The target was a bacterial PTS sorbitol transporter, or possibly one domain of it. Its binding site was made mostly of loops and helical segments, with a mixture of nonpolar side chains, charged residues and glycines.

Target sequence: MIGDAPKPEEKATPPAVETATETPAAPAATAPAGDSPYRRVKIAHGARGWGGPLIIEPKPGKNLIYCVTGGGIHPVAQRIAELTGGQPFDGFRSKADFEQIAVAVIDCGGTARVGVYPMKGVLTVDIHATSPSGPLMKYIKETNFVSGVTVDNITLLDE

The starting design, a 79-residue minibinder: QSEEEIIEAYKKNLSEDDIEEEEIPASELKKAIDEFMSKYSVAKNLIEYDESDEYIYVSLMGVGKDGKPGMSFRRVRKQ

Folding the sequences together gives this model.
């Protein structure tokens, strides 16, 4: 009975309001970022990981923090999205074009799956601590892949 | 059908929509492999396993009769 519910996802929120209460914060030093709503992070490999560090900076049209770890958005993907302004995207439930992906976050071992994103030119973060192996390993470089990553390995650079 | 031909098809033609990913119980793993192999030509050395502390991973790479690449990635949670 899927279409039964009234579908309210209109988010509807209206109007506007004048939440003018936080006035003072706006001008801060201001001008933070110039032209881009995105920020850069540096992602280093974890203790038993390999590769990196990677610099991740989303761009318009290439802003997805594409999480294919299963179980929703992994904390590492969430942290990257929070720091960079990229959009967390659950690639287990939906698919996007490779060209939209600022970084792919995977959780898989040393099978061919690890090399798919590098082969397609997508920067890749692997939760699993692994090093290159398998039939696609020639596409995996320290400049496009970093593994064994935890949230502690992610550092904001735009400060 | 060779490994090299499969990899070349992947580099040229694989899209995210061609990748099937699923967490399954261990009892379903053989069925999932058999179903993939009924649709795709798979080189034996491209059926791969690995594991972490929590999961066993299975990856299959193949090319269908129409030449279209496909990948199946399954993971099984360890008890």
């Amino acid at each position: 009975m899927i279409g039964d519910a009234p579908k309210p996802e209109e988010k509807a929120t209206p109007p506007a309001v004048e939440t003018a209460t936080e006035t003072p914060a706006a001008p801060a030093a201001t001008a933070p970022a110039g032209d881009s709503p995105y920020r850069r992070v540096k992602i280093a490999h974890g203790a038993r990981g390999w590769g990196g560090p990677l610099i991740i900076e989303p761009k318009p049209g290439k802003n997805l923090i594409y999480c294919v770890t299963g179980g929703g958005i992994h904390p590492v993907a969430q942290r990257i999205a929070e720091l960079t302004g990229g959009q967390p995207f659950d690639g287990f439930r939906s698919k996007a074009d490779f060209e939209q992906i600022a970084v792919a976050v995977i959780d898989c071992g040393g099978t061919a799956r690890v090399g798919v994103y590098p082969m397609k030119g997508v920067l890749t973060v692997d939760i699993h601590a692994t090093s290159p192996s398998g039939p696609l390993m020639k596409y995996i470089k320290e400049t496009n892949f970093v593994s064994g990553v935890t949230v502690d390995n992610i550092t904001l650079l735009d400060e | 059908q060779s490994e090299e031909e499969i990899i070349e098809a992947y580099k040229k033609n694989l899209s995210e929509d061609d990748i099937e990913e699923e967490e399954i119980p261990a009892s379903e793993l053989k069925k999932a492999i058999d179903e993939f192999m009924s649709k795709y030509s798979v080189a034996k050395n491209l059926i791969e396993y690995d594991e972490s502390d929590e999961y066993i991973y299975v990856s299959l790479m193949g090319v269908g009769k129409d030449g279209k690449p496909g990948m199946s990635f399954r993971r099984v949670r360890k008890q």

All the structures and binding outcomes described here were computed by a model, and none was measured. Each mutant carried one or two swaps and was compared with the template, the best design up to that point. Swapped residues always belong to the binder.

The first mutant had leucine in place of Tyr10, in the first helix, and was expected to enhance affinity. Leucine still rested against target Met119, although a backbone hydrogen bond to target Lys120 disappeared. Binder Ile7 now reached target Tyr139, and binder Glu21 reached target Val68, so the smaller side chain may have let the surfaces settle together. This became the template.

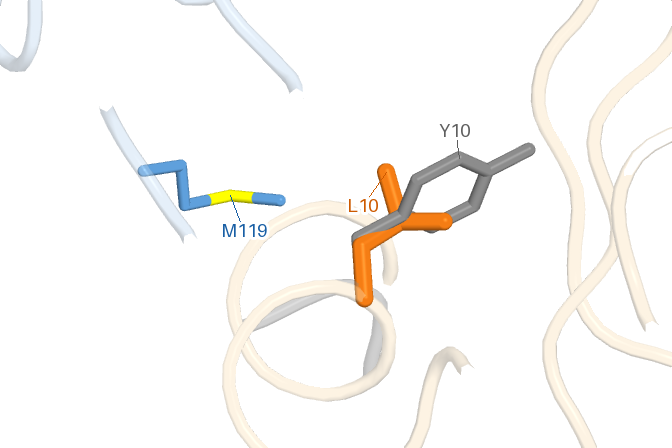
Leucine in place of Tyr10 beside target Met119, with the old side chain gray, the new one orange and the target blue. Only one of the repeated predictions is pictured each time, with dashes for its possible hydrogen bonds; the text counts only contacts that most of the models share.

Leucine in place of Glu51, on the second strand, was predicted to be tolerated, without benefit. The glutamate had only grazed target His128, and leucine found no lasting partner, as might be expected at the edge of an interface. The swap was not kept.

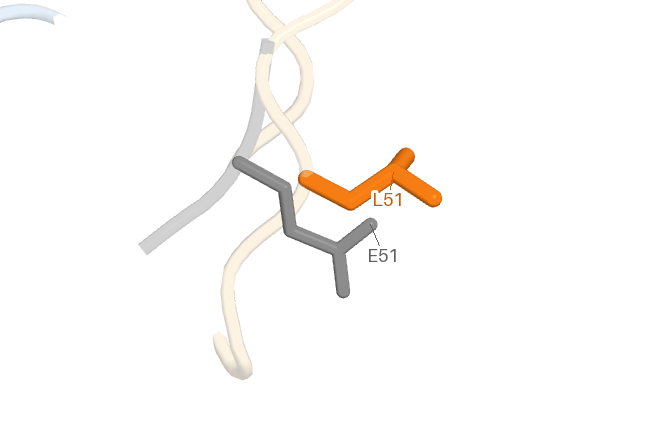
Leucine in place of Glu51, with no target residue near enough to draw.

With glutamate in place of Leu14, in the loop after the first helix, the design was less likely to bind, by the model. Leucine's backbone had hydrogen-bonded to target Lys120. That bond passed to binder Asn13, and the glutamate merely brushed target Phe98. The leucine side chain may therefore have helped to position the loop.

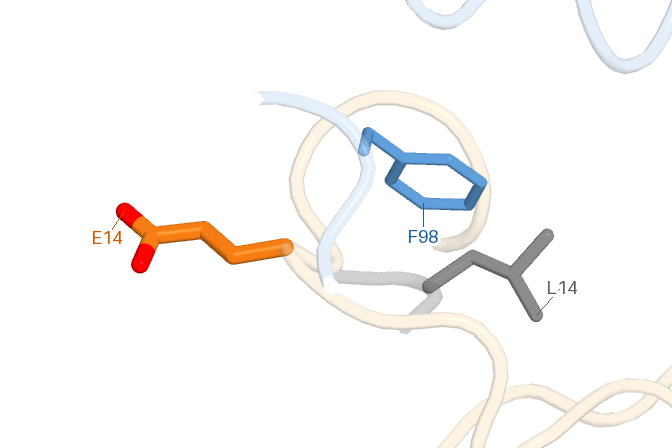
Glutamate in place of Leu14 near target Phe98, with the old binder overlaid on the new pose.

Serine in place of Glu51, together with lysine in place of Arg75, was predicted to be advantageous. On the fourth strand, lysine preserved arginine's hydrogen bond to the backbone of target Thr69 and added a salt bridge to target Asp107. Serine made no stable contact. The new charge pair was a plausible cause, though neither swap was tested alone. Both entered the template.

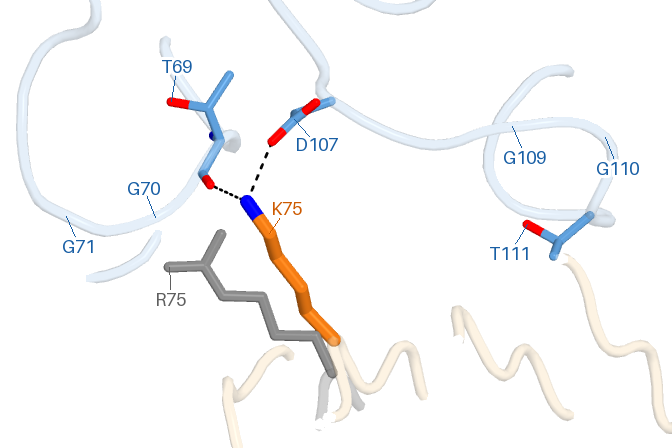
Lysine in place of Arg75, with target Thr69, Asp107 and their loop neighbors.

Methionine in place of Lys11 and tryptophan in place of Asn13, both in the first helix, were expected to reduce affinity. Methionine kept the contacts with target Met119 and Lys120 but lost Tyr139, while tryptophan, like asparagine, scarcely met Lys120. These small differences did not reveal which swap was responsible.

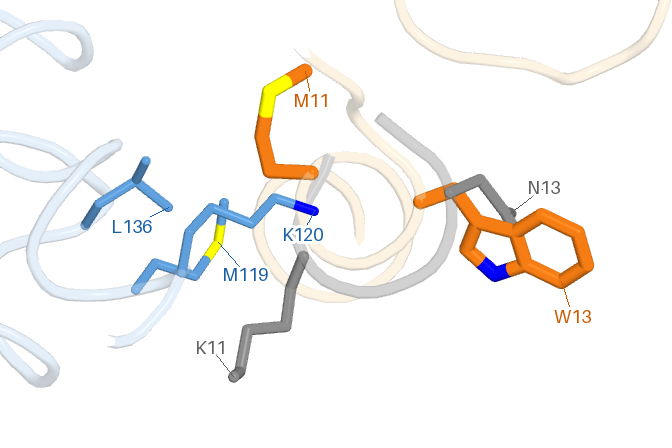
Methionine in place of Lys11 and tryptophan in place of Asn13 near target Met119, Lys120 and Leu136, with the old binder overlaid on the new pose.

Combining isoleucine in place of Met61 with asparagine in place of Lys75 was predicted to be damaging. From the third strand, methionine had spread over target Ala112, Pro135 and Leu136, whereas the shorter, branched isoleucine hardly reached Ala112. Asparagine retained the bond to target Thr69 and picked up Phe92 and Arg113, but gave up the Asp107 salt bridge. Either loss could have mattered.

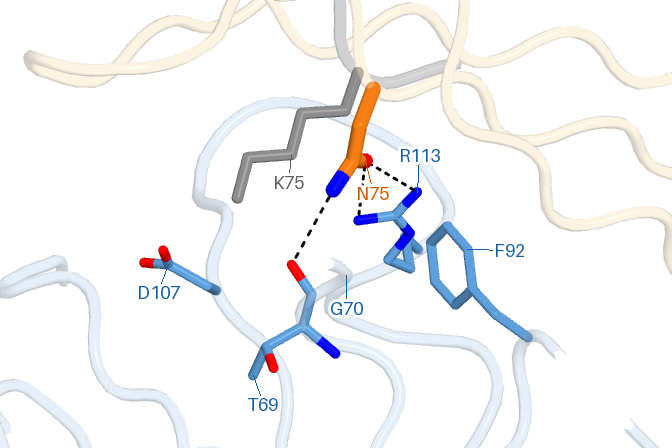
Asparagine in place of Lys75 among target Thr69, Phe92, Asp107 and Arg113.

Isoleucine in place of Glu16, a loop residue, made binding more likely, by the model. Glutamate had formed hydrogen bonds to target Tyr66 and Tyr117 and a salt bridge to Lys95. Isoleucine simply lay against target Tyr66, Ala96 and Phe98, and binder Glu21 took over the bond to Tyr117. Burying a charge is costly, and glutamate's bonds may not have repaid that cost, especially near the acidic target Asp97. The swap was carried forward.

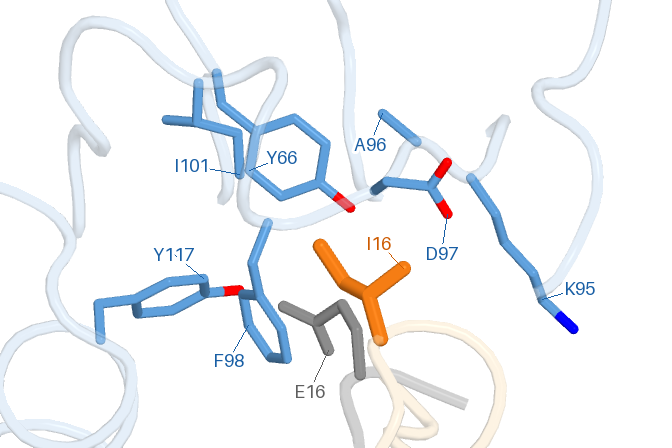
Isoleucine in place of Glu16, with target Tyr66, Lys95, Ala96, Asp97, Phe98 and Tyr117.

Reduced affinity was expected for leucine in place of Asp50, on the second strand. Aspartate had fitted against target Gly109 and Gly110, hydrogen-bonding to the Gly109 backbone. A leucine side chain cannot make that bond, and the binder docked differently, leaving it in faint contact with target Gly134 and Pro135.

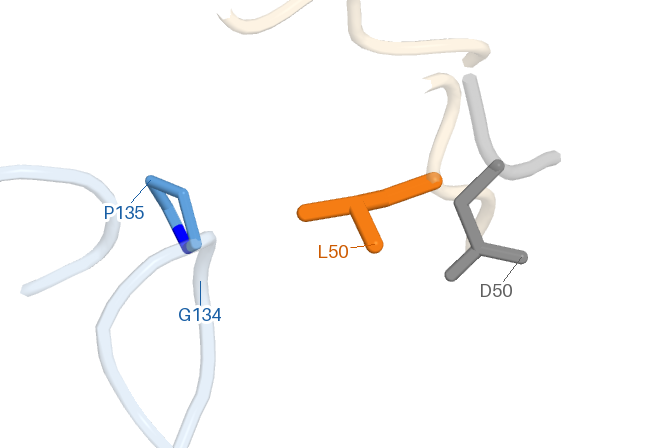
Leucine in place of Asp50 near target Gly134 and Pro135, with the old binder overlaid on the new pose.

Tyrosine in place of Asn13, paired with isoleucine in place of Glu21, was predicted to be severely damaging. On the first strand, Glu21 had touched target Val68 and Phe92, formed a salt bridge with Arg113 and hydrogen-bonded to Tyr117. The binder now sat differently, and neither new residue held a contact. Since Asn13 had been peripheral, losing the glutamate was the likelier cause.

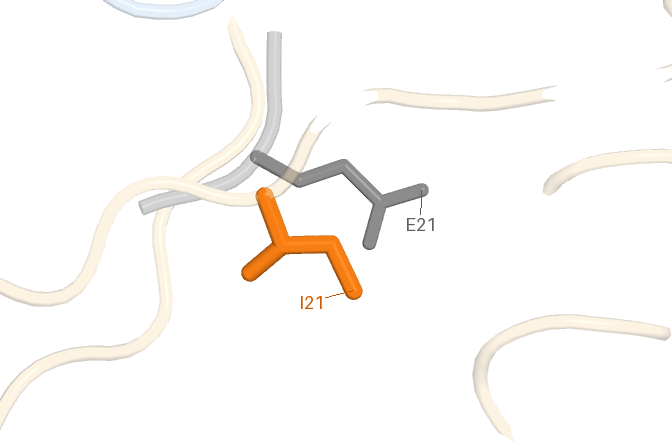
Isoleucine in place of Glu21, with the old binder overlaid on the new pose and no target residue near enough to draw.

A mutant with lysine in place of Leu10 and arginine in place of Tyr57 was far less likely to bind, by the model. Leucine had covered target Met119, and the third-strand tyrosine had leaned on target Asp107 and Cys108. Charged replacements may have disrupted this packing, but the binder could not be placed reliably, so their contacts were unknown.

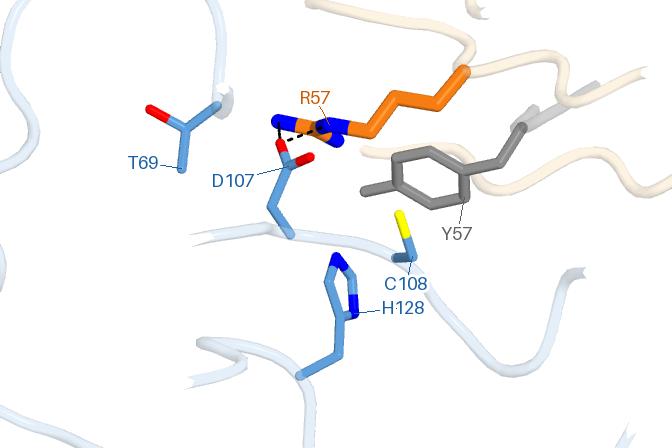
Arginine in place of Tyr57, with target Thr69, Asp107, Cys108 and His128.

Tyrosine in place of Lys75 was expected to reduce affinity. The ring met target Phe92 and Arg113, with a hydrogen bond to the latter, but lysine's links to target Thr69 and Asp107 were gone. As with asparagine, the new contacts apparently did not make up for a well-placed positive charge.

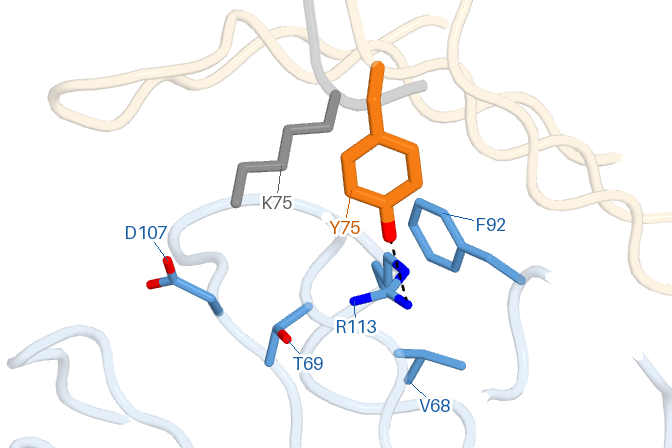
Tyrosine in place of Lys75 among target Thr69, Phe92, Asp107 and Arg113.

Lysine in place of Ile16 and lysine in place of Glu22 together left predicted affinity about level. Lys16 exchanged packing against target Tyr66 and Phe98 for contact with Lys95 and a salt bridge to Asp97, perhaps an even trade. Position 22, on the first strand, only skimmed target Phe92 before and after. The template stayed as it was.

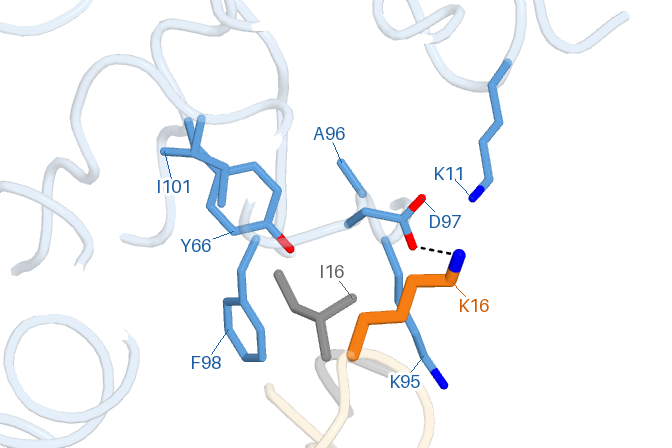
Lysine in place of Ile16 beside target Tyr66, Lys95, Ala96, Asp97 and Phe98.

Alanine in place of Ile7, in the first helix, was predicted to be tolerated. Isoleucine's packing against target Pro135 and Leu136 dwindled to glancing contact. In possible compensation, binder Glu3 met Pro135, and binder Leu10 gained a backbone hydrogen bond to target Lys120. The template retained isoleucine.

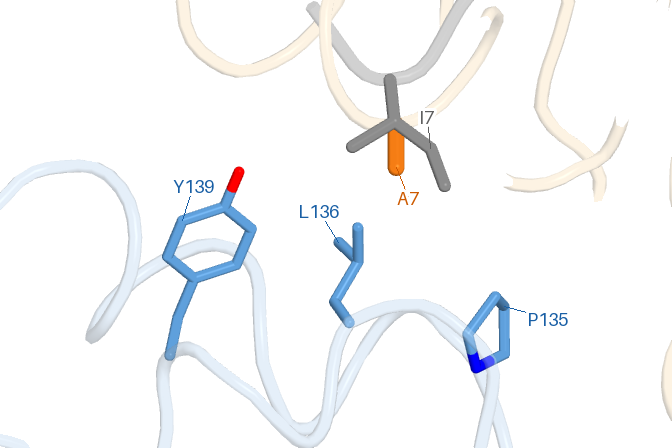
Alanine in place of Ile7 facing target Pro135, Leu136 and Tyr139.

With glycine in place of Asp17, binding was about as likely as before, by the model. Both residues made only marginal contact with target Lys95, suggesting that this loop side chain contributed little. The swap was set aside.

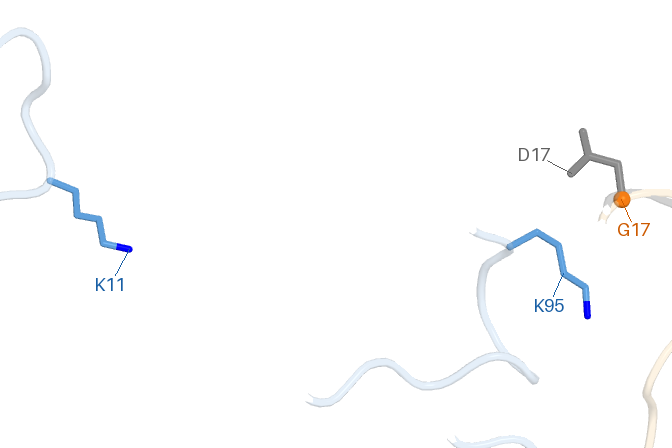
Glycine in place of Asp17, with the target's Lys11 and Lys95.

Alanine in place of Lys11, with lysine in place of Glu22, was expected to enhance affinity. Alanine kept the packing against target Met119 and the backbone bond to Lys120 but lost Tyr139, while Lys22 stayed at the fringe of target Phe92. The contacts did not explain the gain, though they suggested that position 11 could do without Tyr139. Both swaps joined the template.

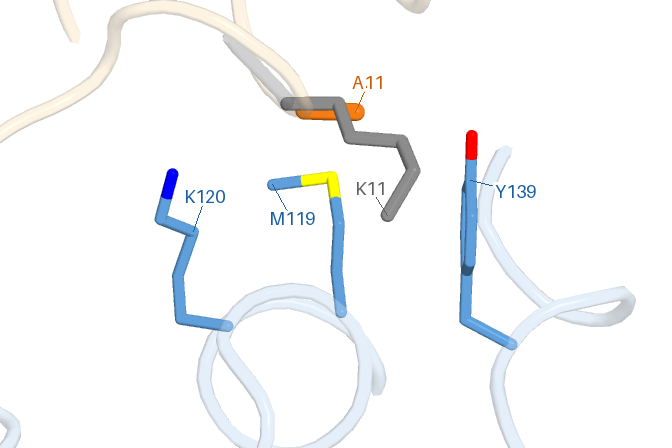
Alanine in place of Lys11 beside target Met119, Lys120 and Tyr139.

Leucine in place of Tyr49, on the second strand, was predicted to be neutral. A light touch on target Thr111 gave way to packing against Gly110. Elsewhere, binder Met61 gained target Pro135 while binder Glu48 lost its packing against target Ala112, changes that may have cancelled. Tyrosine stayed in the template.

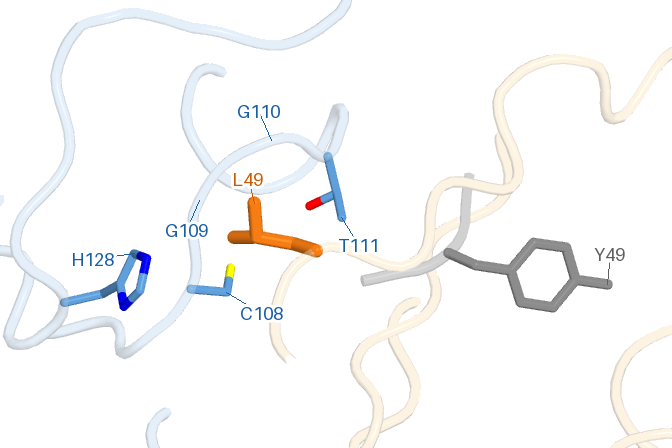
Leucine in place of Tyr49 near target Gly110 and Thr111, with the old binder overlaid on the new pose.

Lysine in place of Val42 and glutamate in place of Asp50 were expected to reduce affinity sharply. Loop position 42 had no persistent target contact in either form, and glutamate kept the backbone bond to target Gly109 while losing Thr111. Farther away, binder Leu10, Ile19 and Leu46 came off target Met119, Phe98 and Pro135, respectively. The longer acid may have displaced the binder, or the lysine may have disturbed its fold.

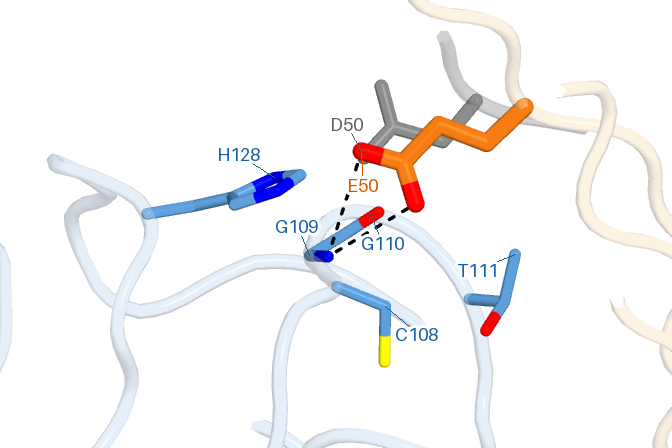
Glutamate in place of Asp50 beside target Cys108, Gly109, Gly110 and Thr111.

Tryptophan in place of Glu21 made the design much less likely to bind, by the model. Tryptophan preserved the contacts with target Val68 and Phe92, and even a hydrogen bond to Tyr117, but could not form the Arg113 salt bridge. Binder Phe73 also lost target Phe92 and Cys108, perhaps through crowding. Taken with the earlier isoleucine mutant, this pointed to a need for negative charge here.

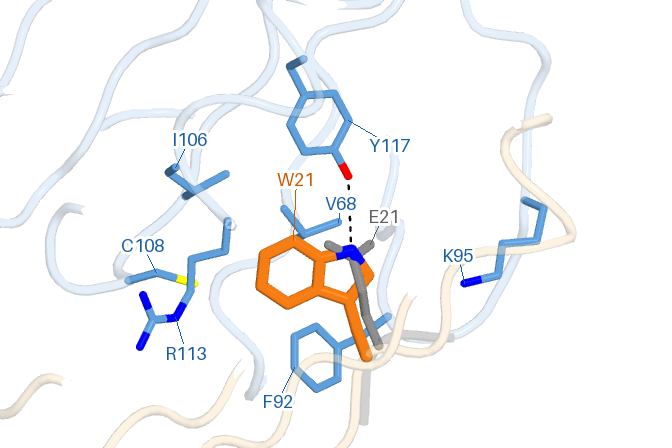
Tryptophan in place of Glu21 among target Val68, Phe92, Cys108, Arg113 and Tyr117.

The best design overall carried leucine in place of Tyr10, alanine in place of Lys11, isoleucine in place of Glu16, lysine in place of Glu22, serine in place of Glu51 and lysine in place of Arg75. It was predicted to be far more likely to bind than the starting design, and its interface was modelled with confidence.

Final sequence: QSEEEIIEALAKNLSIDDIEEKEIPASELKKAIDEFMSKYSVAKNLIEYDSSDEYIYVSLMGVGKDGKPGMSFRKVRKQ

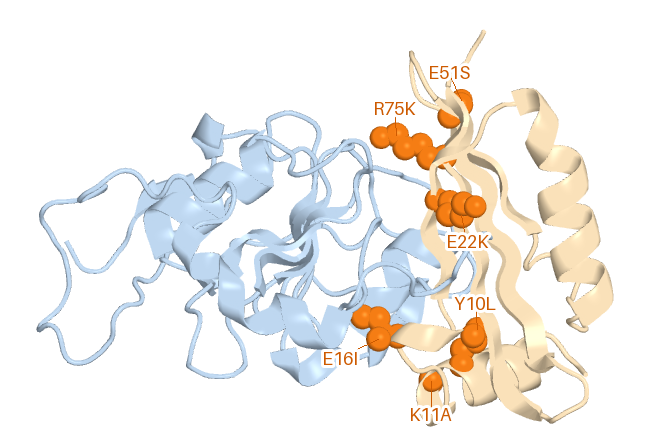
The whole final complex, with the target pale blue, the binder pale orange and the side chains that differ from the start as orange spheres.

The predictions favored a binder with precisely placed charges on its strands: Glu21 facing target Arg113 and Tyr117, Lys75 linking target Asp107 and the Thr69 backbone, and the short Asp50 against target Gly109. Binder Glu48 also bonded to the backbone of target Ala112, but was never varied.

Around these anchors, the predictions favored nonpolar packing: Leu10 on target Met119, Ile16 against target Tyr66 and Phe98, and probably the long Met61 over target Ala112 and Leu136. Leucine was preferred to glutamate at position 14. Binder Tyr57, Met71 and Phe73 covered the region around target Cys108 and Arg113, although their individual worth was not tested. Binder positions 7, 17, 22, 49 and 51 accepted the changes tried, and alanine sufficed at 11.

By the model, the things to avoid were acids at 14 or 16, hydrophobic or other uncharged replacements for the anchors at 21, 50 and 75, and, on the evidence of paired swaps only, positive charges at 10 and 57 or a longer acid at 50 together with lysine at 42.